Nanobody substitutions at the surface of a Bacillus transglycosylase

The target was a Bacillus transglycosylase, or possibly one domain of it. Its site combined a helical face rich in charged side chains with neighboring strands and loops that offered hydrophobic patches and exposed backbone.

Target sequence: MAVQCDECLKDFEVRPKERPLNNSGIEEMYFECPHCSKHYTVIITDRETRKLIRKVKRLRQTPDSVKEADEIQRQIKTKVDALKEEYRRA

Starting nanobody sequence: ELQLVESGGGLVQAGGSLTVSCAASGFKLDYYLMHWSRQAPGKERELVATILYDGITLYADTVKGRFTISRDNAKNTLYLQMNSLKPEDTAMYYCARSLIGDIDDYYWGQGTQVTVSG

Backbone model:
Amino acid sequence: MAVQCDECLKDFEVRPKERPLNNSGIEEMYFECPHCSKHYTVIITDRETRKLIRKVKRLRQTPDSVKEADEIQRQIKTKVDALKEEYRRA
Amino acid sequence: ELQLVESGGGLVQAGGSLTVSCAASGFKLDYYLMHWSRQAPGKERELVATILYDGITLYADTVKGRFTISRDNAKNTLYLQMNSLKPEDTAMYYCARSLIGDIDDYYWGQGTQVTVSG
């Protein structure tokens, strides 16, 4: 996915990365502009949230699972919203 | 039933404006990452705009400053406002969703044709 950076206006390919934020299993999925290092957080997860993400990936291949997958996505959104609020205090 | 239905395409003169819409049914679009892509005849599909989970928007360089992605969660509808249209913007425009944990796992709509003349 190629996009233009908000800061330096140059093109870059979106290449998501993951990094730990602490020793307690909190991780950030993010990407950066390679030209100016502008940082974009995609999500912040804990171990429980990552389990839900794996579960919905398994379900996405089954058309009859659409309602179940949507409910799990709701749970994921609720958790990542809370984690972002907790780890945004800077 | 899961559906993404695009509408609002048509013929427009260069320099003009057009808004395309994508109505989602069977899921709440604010639980997902949402995108607009386009495919011109004989070309590969290219991503045009993305709205991330927390509302941050990203655009391809070819459209940034001219196009705006937005969503209305109450209407479960995604929008692409296209201004300063060029003949090079002529394409079939598709909305797509992806899972919050998997930005590249797309579900595509059926598309709406935008044709820019002049």

All effects described here were calculated at the interfaces of predicted structures, and none was measured. Residues were numbered sequentially along each chain, without an antibody numbering scheme. Each variant was built on and compared with the template, meaning the best design up to that point.

In the starting model, the nanobody's first binding loop, CDR1, lay along the target helix bearing Asp70, Gln73 and Lys77. CDR2 reached from that helix to the strands, while CDR3 touched target Ile43, Lys57 and Arg60, among others.

The variant Leu52Phe/Leu99Ala was disfavored by the calculation. In the template, Leu52 of CDR2 rested on target Phe31, and Leu99 of CDR3 lay against target Val56, Lys57 and Arg60. The variant had no reliably predicted placement, so its contacts could not be read. Alanine may have removed useful packing, but the two substitutions could not be judged separately.

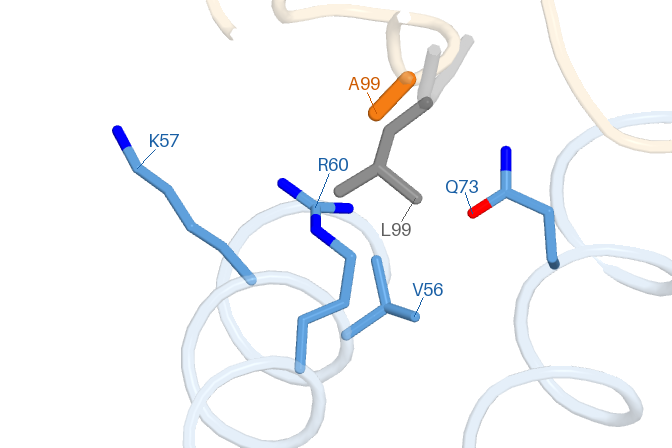
Leu99Ala beside target Val56, Lys57 and Arg60, with the old side chain in gray, the new one in orange and target residues in blue. Each close-up shows one of several predicted models, with close polar atoms joined by dashes; the description keeps to bonds found in a majority of the models.

Tyr31Trp, in CDR1, was computed to be unfavorable. The tyrosine had packed along target Asp70, Gln73, Arg74 and Lys77, whose side chains offered carbon stems for a ring to lie on. With tryptophan, the nanobody's position became uncertain, possibly because the larger ring did not fit the same space.

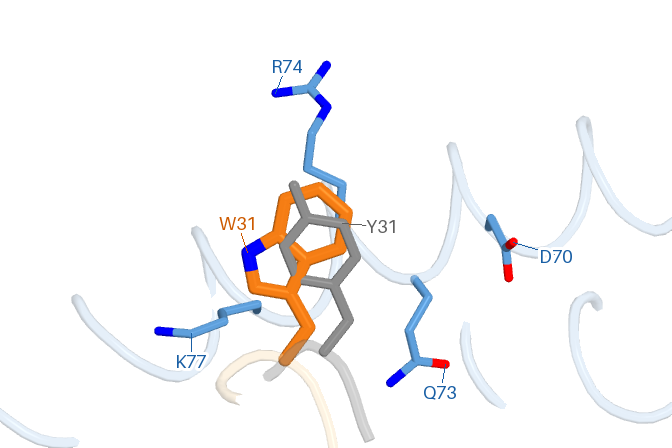
Tyr31Trp with target Asp70, Gln73, Arg74 and Lys77.

Tyr31Gln was also disfavored, and gave no dependable model of the complex. Glutamine could form hydrogen bonds but lacked a broad ring to cover the target helix between Asp70 and Lys77. Polarity alone apparently did not replace tyrosine.

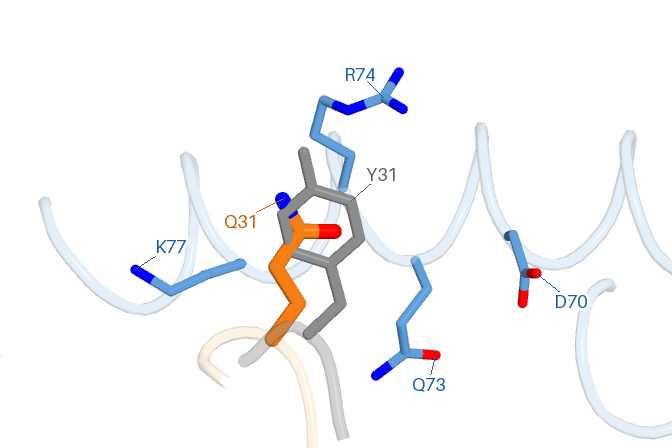
Tyr31Gln with target Asp70, Gln73, Arg74 and Lys77.

Asp30Met/Tyr59Lys was computed to be about neutral and was not kept. At CDR1 position 30, either side chain only grazed target Lys77. In CDR2, Tyr59 had made a backbone-to-backbone hydrogen bond with target Gln4, whereas Lys59 merely brushed target Met1, Ala2 and Val3. Binder Leu58 left target Tyr40, and binder Asp61 gained a backbone hydrogen bond with target Ala2, which may have offset the losses.

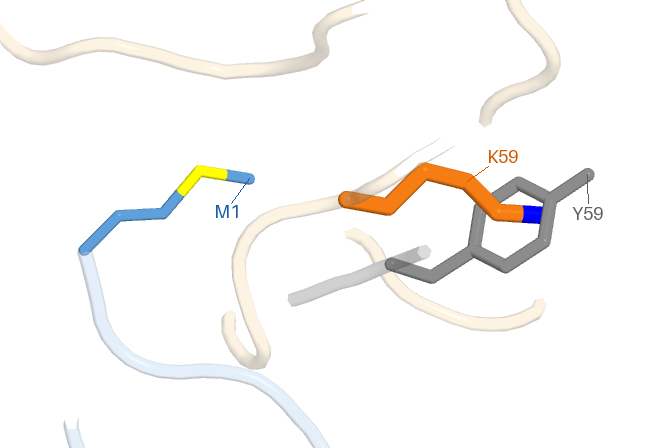
Tyr59Lys near target Met1.

Leu99Val was disfavored by the calculation. Leucine had reached target Val56, Lys57 and Arg60, but with valine no trustworthy arrangement emerged. Valine was still hydrophobic, though shorter and branched closer to the backbone, so reach or shape seemed to matter. This made Leu99Ala a plausible contributor to the earlier paired result.

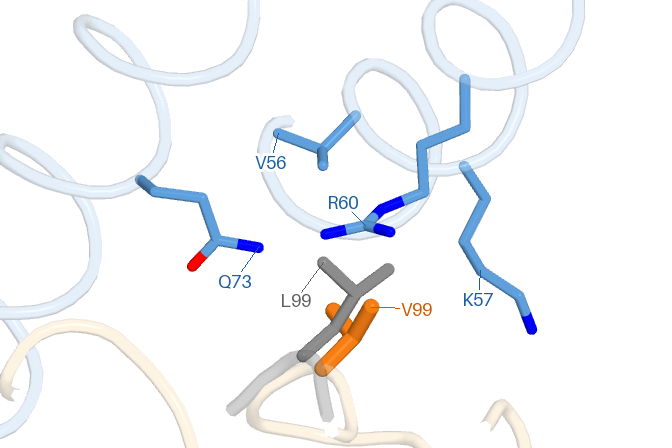
Leu99Val beside target Val56, Lys57 and Arg60.

Thr57Asn, in CDR2, made little difference to the calculation, and the template stayed as it was. Neither side chain held a steady contact with the target, which probably explained the tolerance. Elsewhere, binder Asp30 gained a salt bridge with target Lys77 and binder Ile56 met target Tyr40, without a net benefit.

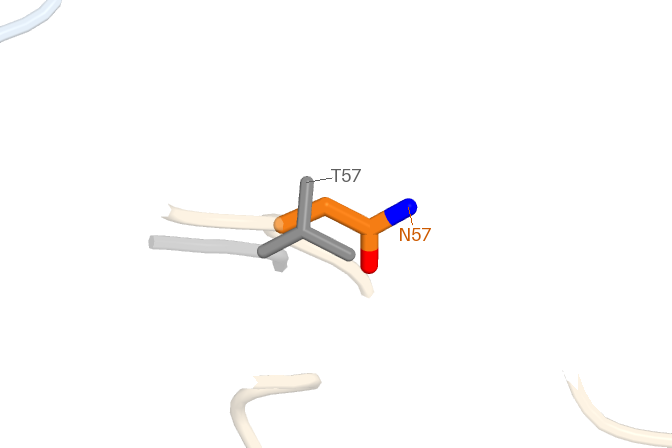
Thr57Asn, with no target residue close enough to be drawn.

Tyr31Phe/Ile100Val was computed to be unfavorable. Tyr31 had covered the target helix around Gln73, and Ile100 of CDR3 had nestled against target Ile43, Ile76 and Lys77. Removing just a hydroxyl from one and a methyl from the other left the complex without a well-defined geometry. Either loss, or both, could have been responsible.

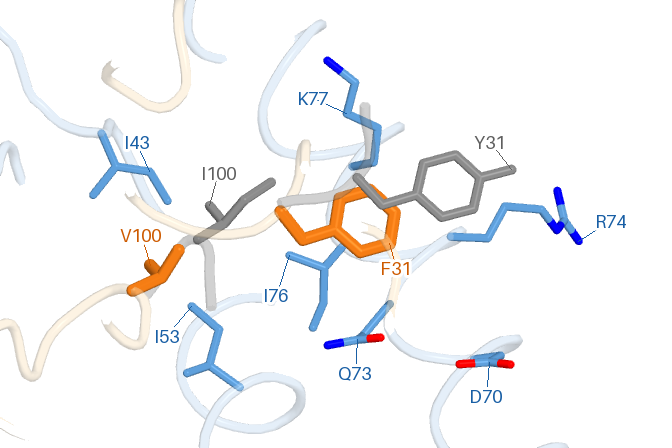
Tyr31Phe/Ile100Val among target Ile43, Asp70, Gln73, Ile76 and Lys77.

Gly26Arg/Gly101Tyr came out roughly level with the template and was not carried forward. Position 26 in CDR1 stayed peripheral, trading a faint contact with target Val66 for one with Asp70. In CDR3, Gly101 had only skimmed the surface, while Tyr101 packed against target Ile53, Val56 and Lys57 and hydrogen-bonded to Arg60. However, binder Leu99 and Asp102 lost their packing on target Lys57, and binder Tyr32 lost its hydrogen bond to target Asp70. The new contacts seemed to come at the expense of existing ones.

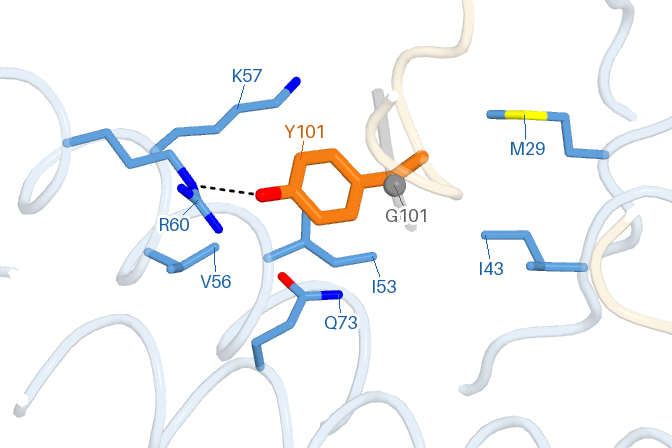
Gly101Tyr with target Ile53, Val56, Lys57 and Arg60.

Leu52Phe/Ile56Met, both in CDR2, was favored by the calculation and became the template. Where Leu52 had touched target Phe31, the phenylalanine lay against target Val42. Ile56 had made no steady contact, and the longer, flexible methionine just reached target Tyr40 and Thr41. Binder Tyr53 lost its hydrogen bond to target Asp81. Better coverage of the hydrophobic strand surface may have outweighed that loss, although neither substitution could be credited alone.

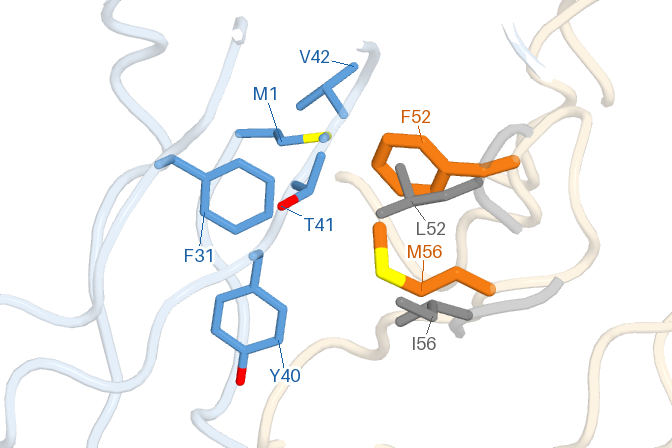
Leu52Phe/Ile56Met with target Phe31, Tyr40, Thr41 and Val42.

Ile100Leu was strongly disfavored relative to the new template. Isoleucine had sat where target Ile43, on a strand, met Ile76 and Lys77, on a helix. With leucine, the nanobody could not be placed with any certainty. Since the two side chains were equal in size and differed in branching, the result suggested a close requirement for shape.

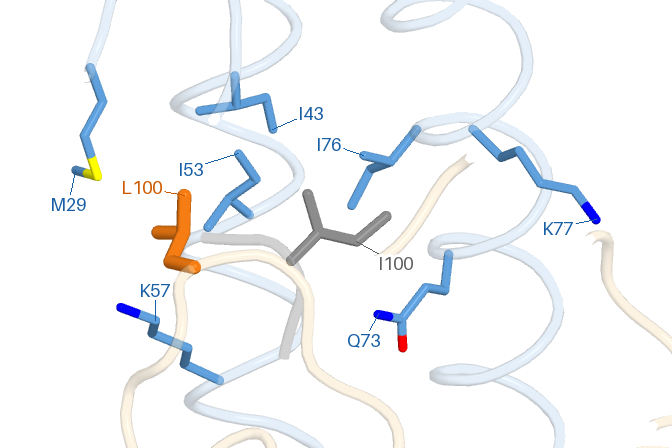
Ile100Leu among target Ile43, Gln73, Ile76 and Lys77.

Lys28Ser, in CDR1, was computed to be favorable and was added to the template. Both residues hydrogen-bonded to target Asp70 through their backbone, so the lysine side chain was not needed for that bond. The contacts did not explain the gain.

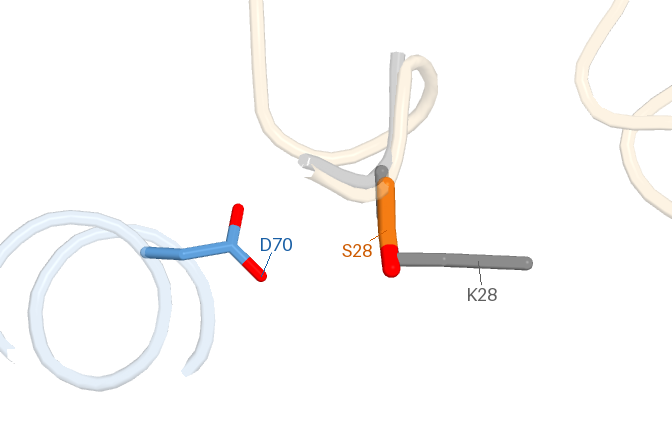
Lys28Ser beside target Asp70.

Asp104Tyr, in CDR3, was favored and likewise carried forward. The aspartate had no stable partner on the target. Tyrosine packed against target Met1 and formed hydrogen bonds to the backbone of Met1 and Val14. It probably helped by putting an idle position to use, with a side chain suited to both nonpolar surface and exposed backbone.

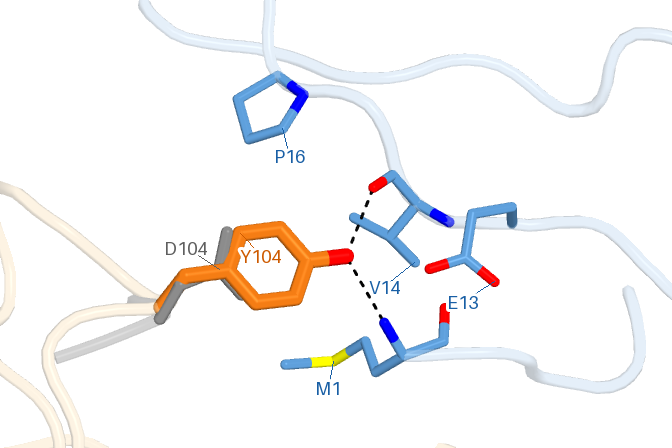
Asp104Tyr with target Met1, Glu13, Val14 and Pro16.

Tyr106Asp, also in CDR3, was computed to be unfavorable. Tyr106 had only a glancing contact with target Met1, whereas the aspartate lay against target Arg60 and formed a salt bridge with it. Meanwhile, binder Asp102 lost its salt bridge with target Lys57, and binder Tyr104 lost both its packing and its hydrogen bond with Met1. The new charge pair apparently did not repay the disturbance to its neighbors.

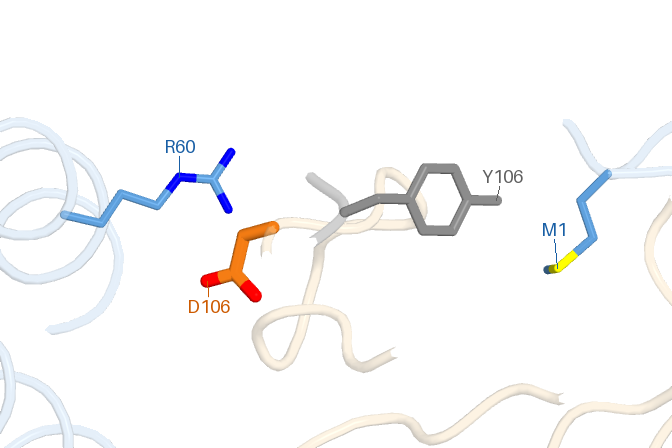
Tyr106Asp with target Met1 and Arg60.

Tyr104Gly was disfavored by the calculation. Glycine kept none of the tyrosine's contacts with target Met1 and Val14. Binder Ile103 gained packing on target Val42, but binder Met56 came away from target Tyr40. The result suggested that Tyr104 had contributed through its own side chain, beyond simply removing the original negative charge.

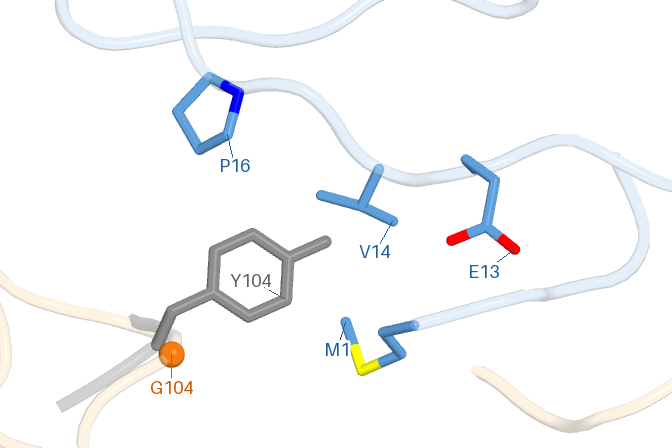
Tyr104Gly near target Met1, Glu13, Val14 and Pro16.

Ile100Pro was computed to be highly unfavorable. Packing against target Ile43, Ile76 and Lys77 gave way to marginal contacts with Met29, Val42 and Ile43. Binder Tyr53 lost a hydrogen bond to the backbone of target Val42, and binder Asp102 and Ile103 lost packing on target Lys57 and Met1, respectively, though binder Leu99 gained contact with Lys57. Proline probably underfilled the pocket and constrained the loop as well.

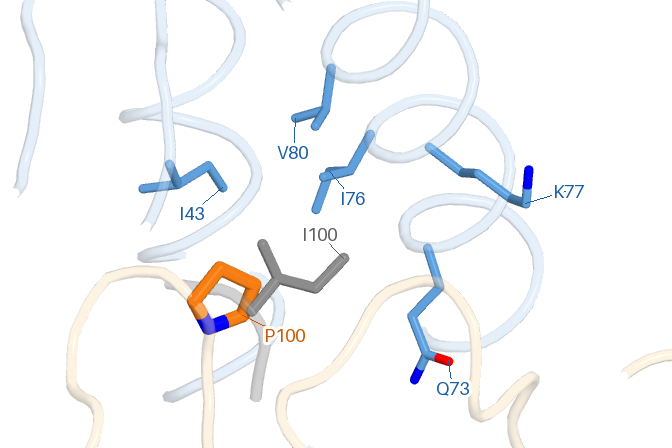
Ile100Pro among target Ile43, Ile76, Lys77 and Val80.

Tyr104Arg was disfavored. Arginine kept the hydrogen bond to the backbone of target Val14 and added a salt bridge with target Glu13. It did not keep the tyrosine's contacts with target Met1, and binder Ile103 lost Met1 too. Together with the aspartate and glycine results, this suggested that engaging Met1 was worth more than pairing a charge here.

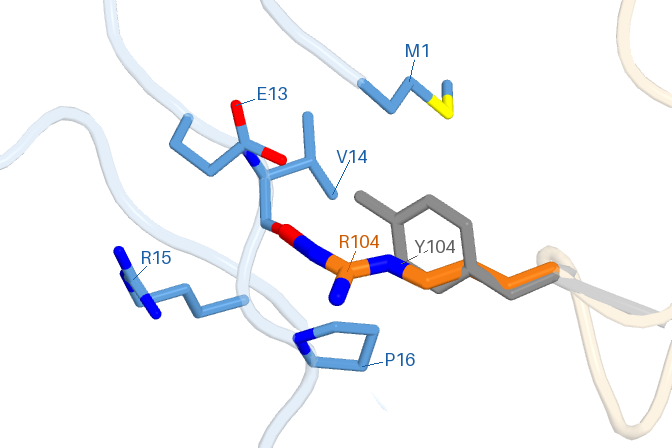
Tyr104Arg with target Met1, Glu13 and Val14.

Phe52Ile was computed to be about neutral, and the template retained phenylalanine. In this template the ring touched both target Phe31 and Val42, while isoleucine touched only Val42. Binder Met56 and Leu58 lost target Tyr40, and Leu58 also lost target Val3. In exchange, binder Ser28, Asp30 and Asp54 gained contacts with target Asp70, Lys77 and Lys84, respectively. Contact seemed to shift from the strands toward the helix, and an aromatic ring at position 52 appeared dispensable.

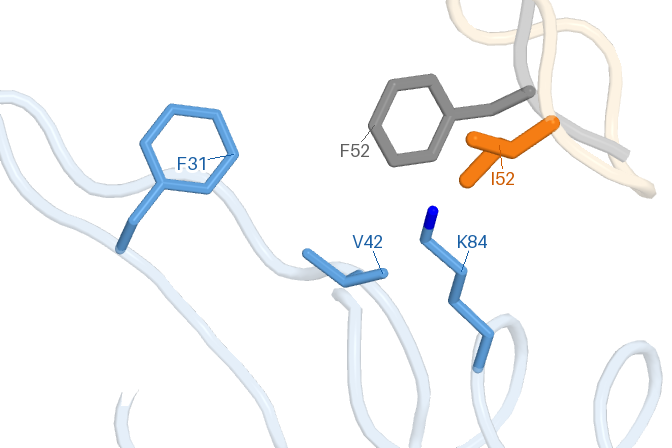
Phe52Ile with target Phe31, Val42 and Lys84.

His35Met, at the end of CDR1, was strongly disfavored by the calculation. Histidine had scarcely reached target Met1, and methionine made no steady contact, so direct interactions did not account for the size of the effect. The losses appeared in CDR3: Asp102 lost its salt bridge with target Lys57, Ile103 its packing on target Met1, and Tyr104 its hydrogen bond to Met1. His35 may therefore have supported the shape of that loop.

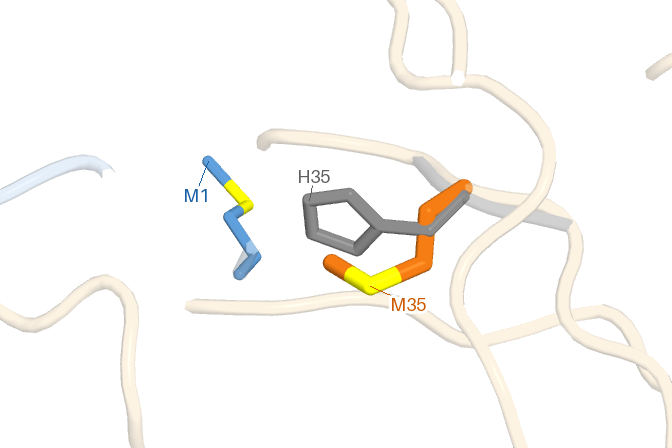
His35Met near target Met1.

The best design overall carried Lys28Ser/Leu52Phe/Ile56Met/Asp104Tyr. The calculation strongly favored it over the starting nanobody, and its interface was predicted with confidence.

Final nanobody sequence: ELQLVESGGGLVQAGGSLTVSCAASGFSLDYYLMHWSRQAPGKERELVATIFYDGMTLYADTVKGRFTISRDNAKNTLYLQMNSLKPEDTAMYYCARSLIGDIYDYYWGQGTQVTVSG

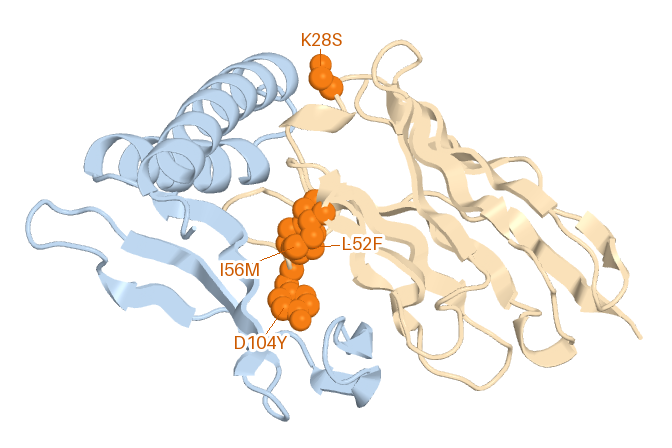
The final complex, with the target in pale blue, the nanobody in pale orange and the side chains that differ from the start as orange spheres.

On the target's helical face, the predictions favored closely fitted side chains: binder Tyr31 along target Asp70 to Lys77, binder Leu99 against target Arg60, and especially binder Ile100 between target Ile43 and Ile76. Polar contacts surrounded this packing in the final model. Binder Asp54, Asp102 and Asp105 paired with target Lys84, Lys57 and Arg60, respectively, although these acids were never substituted. Binder Tyr32 and the backbone of position 28, where serine was preferred to lysine, hydrogen-bonded to target Asp70.

On the strands and loops, the predictions favored hydrophobic CDR2 side chains over target Phe31, Tyr40 and Val42, with phenylalanine or isoleucine at binder position 52 alongside Met56 and Leu58. They also favored tyrosine at binder position 104, engaging target Met1 and Val14, and keeping binder His35. They disfavored reshaping Ile100, shortening Leu99, exchanging Tyr31 for a larger ring or a flexible polar chain, and adding salt bridges at the cost of the contacts around target Met1.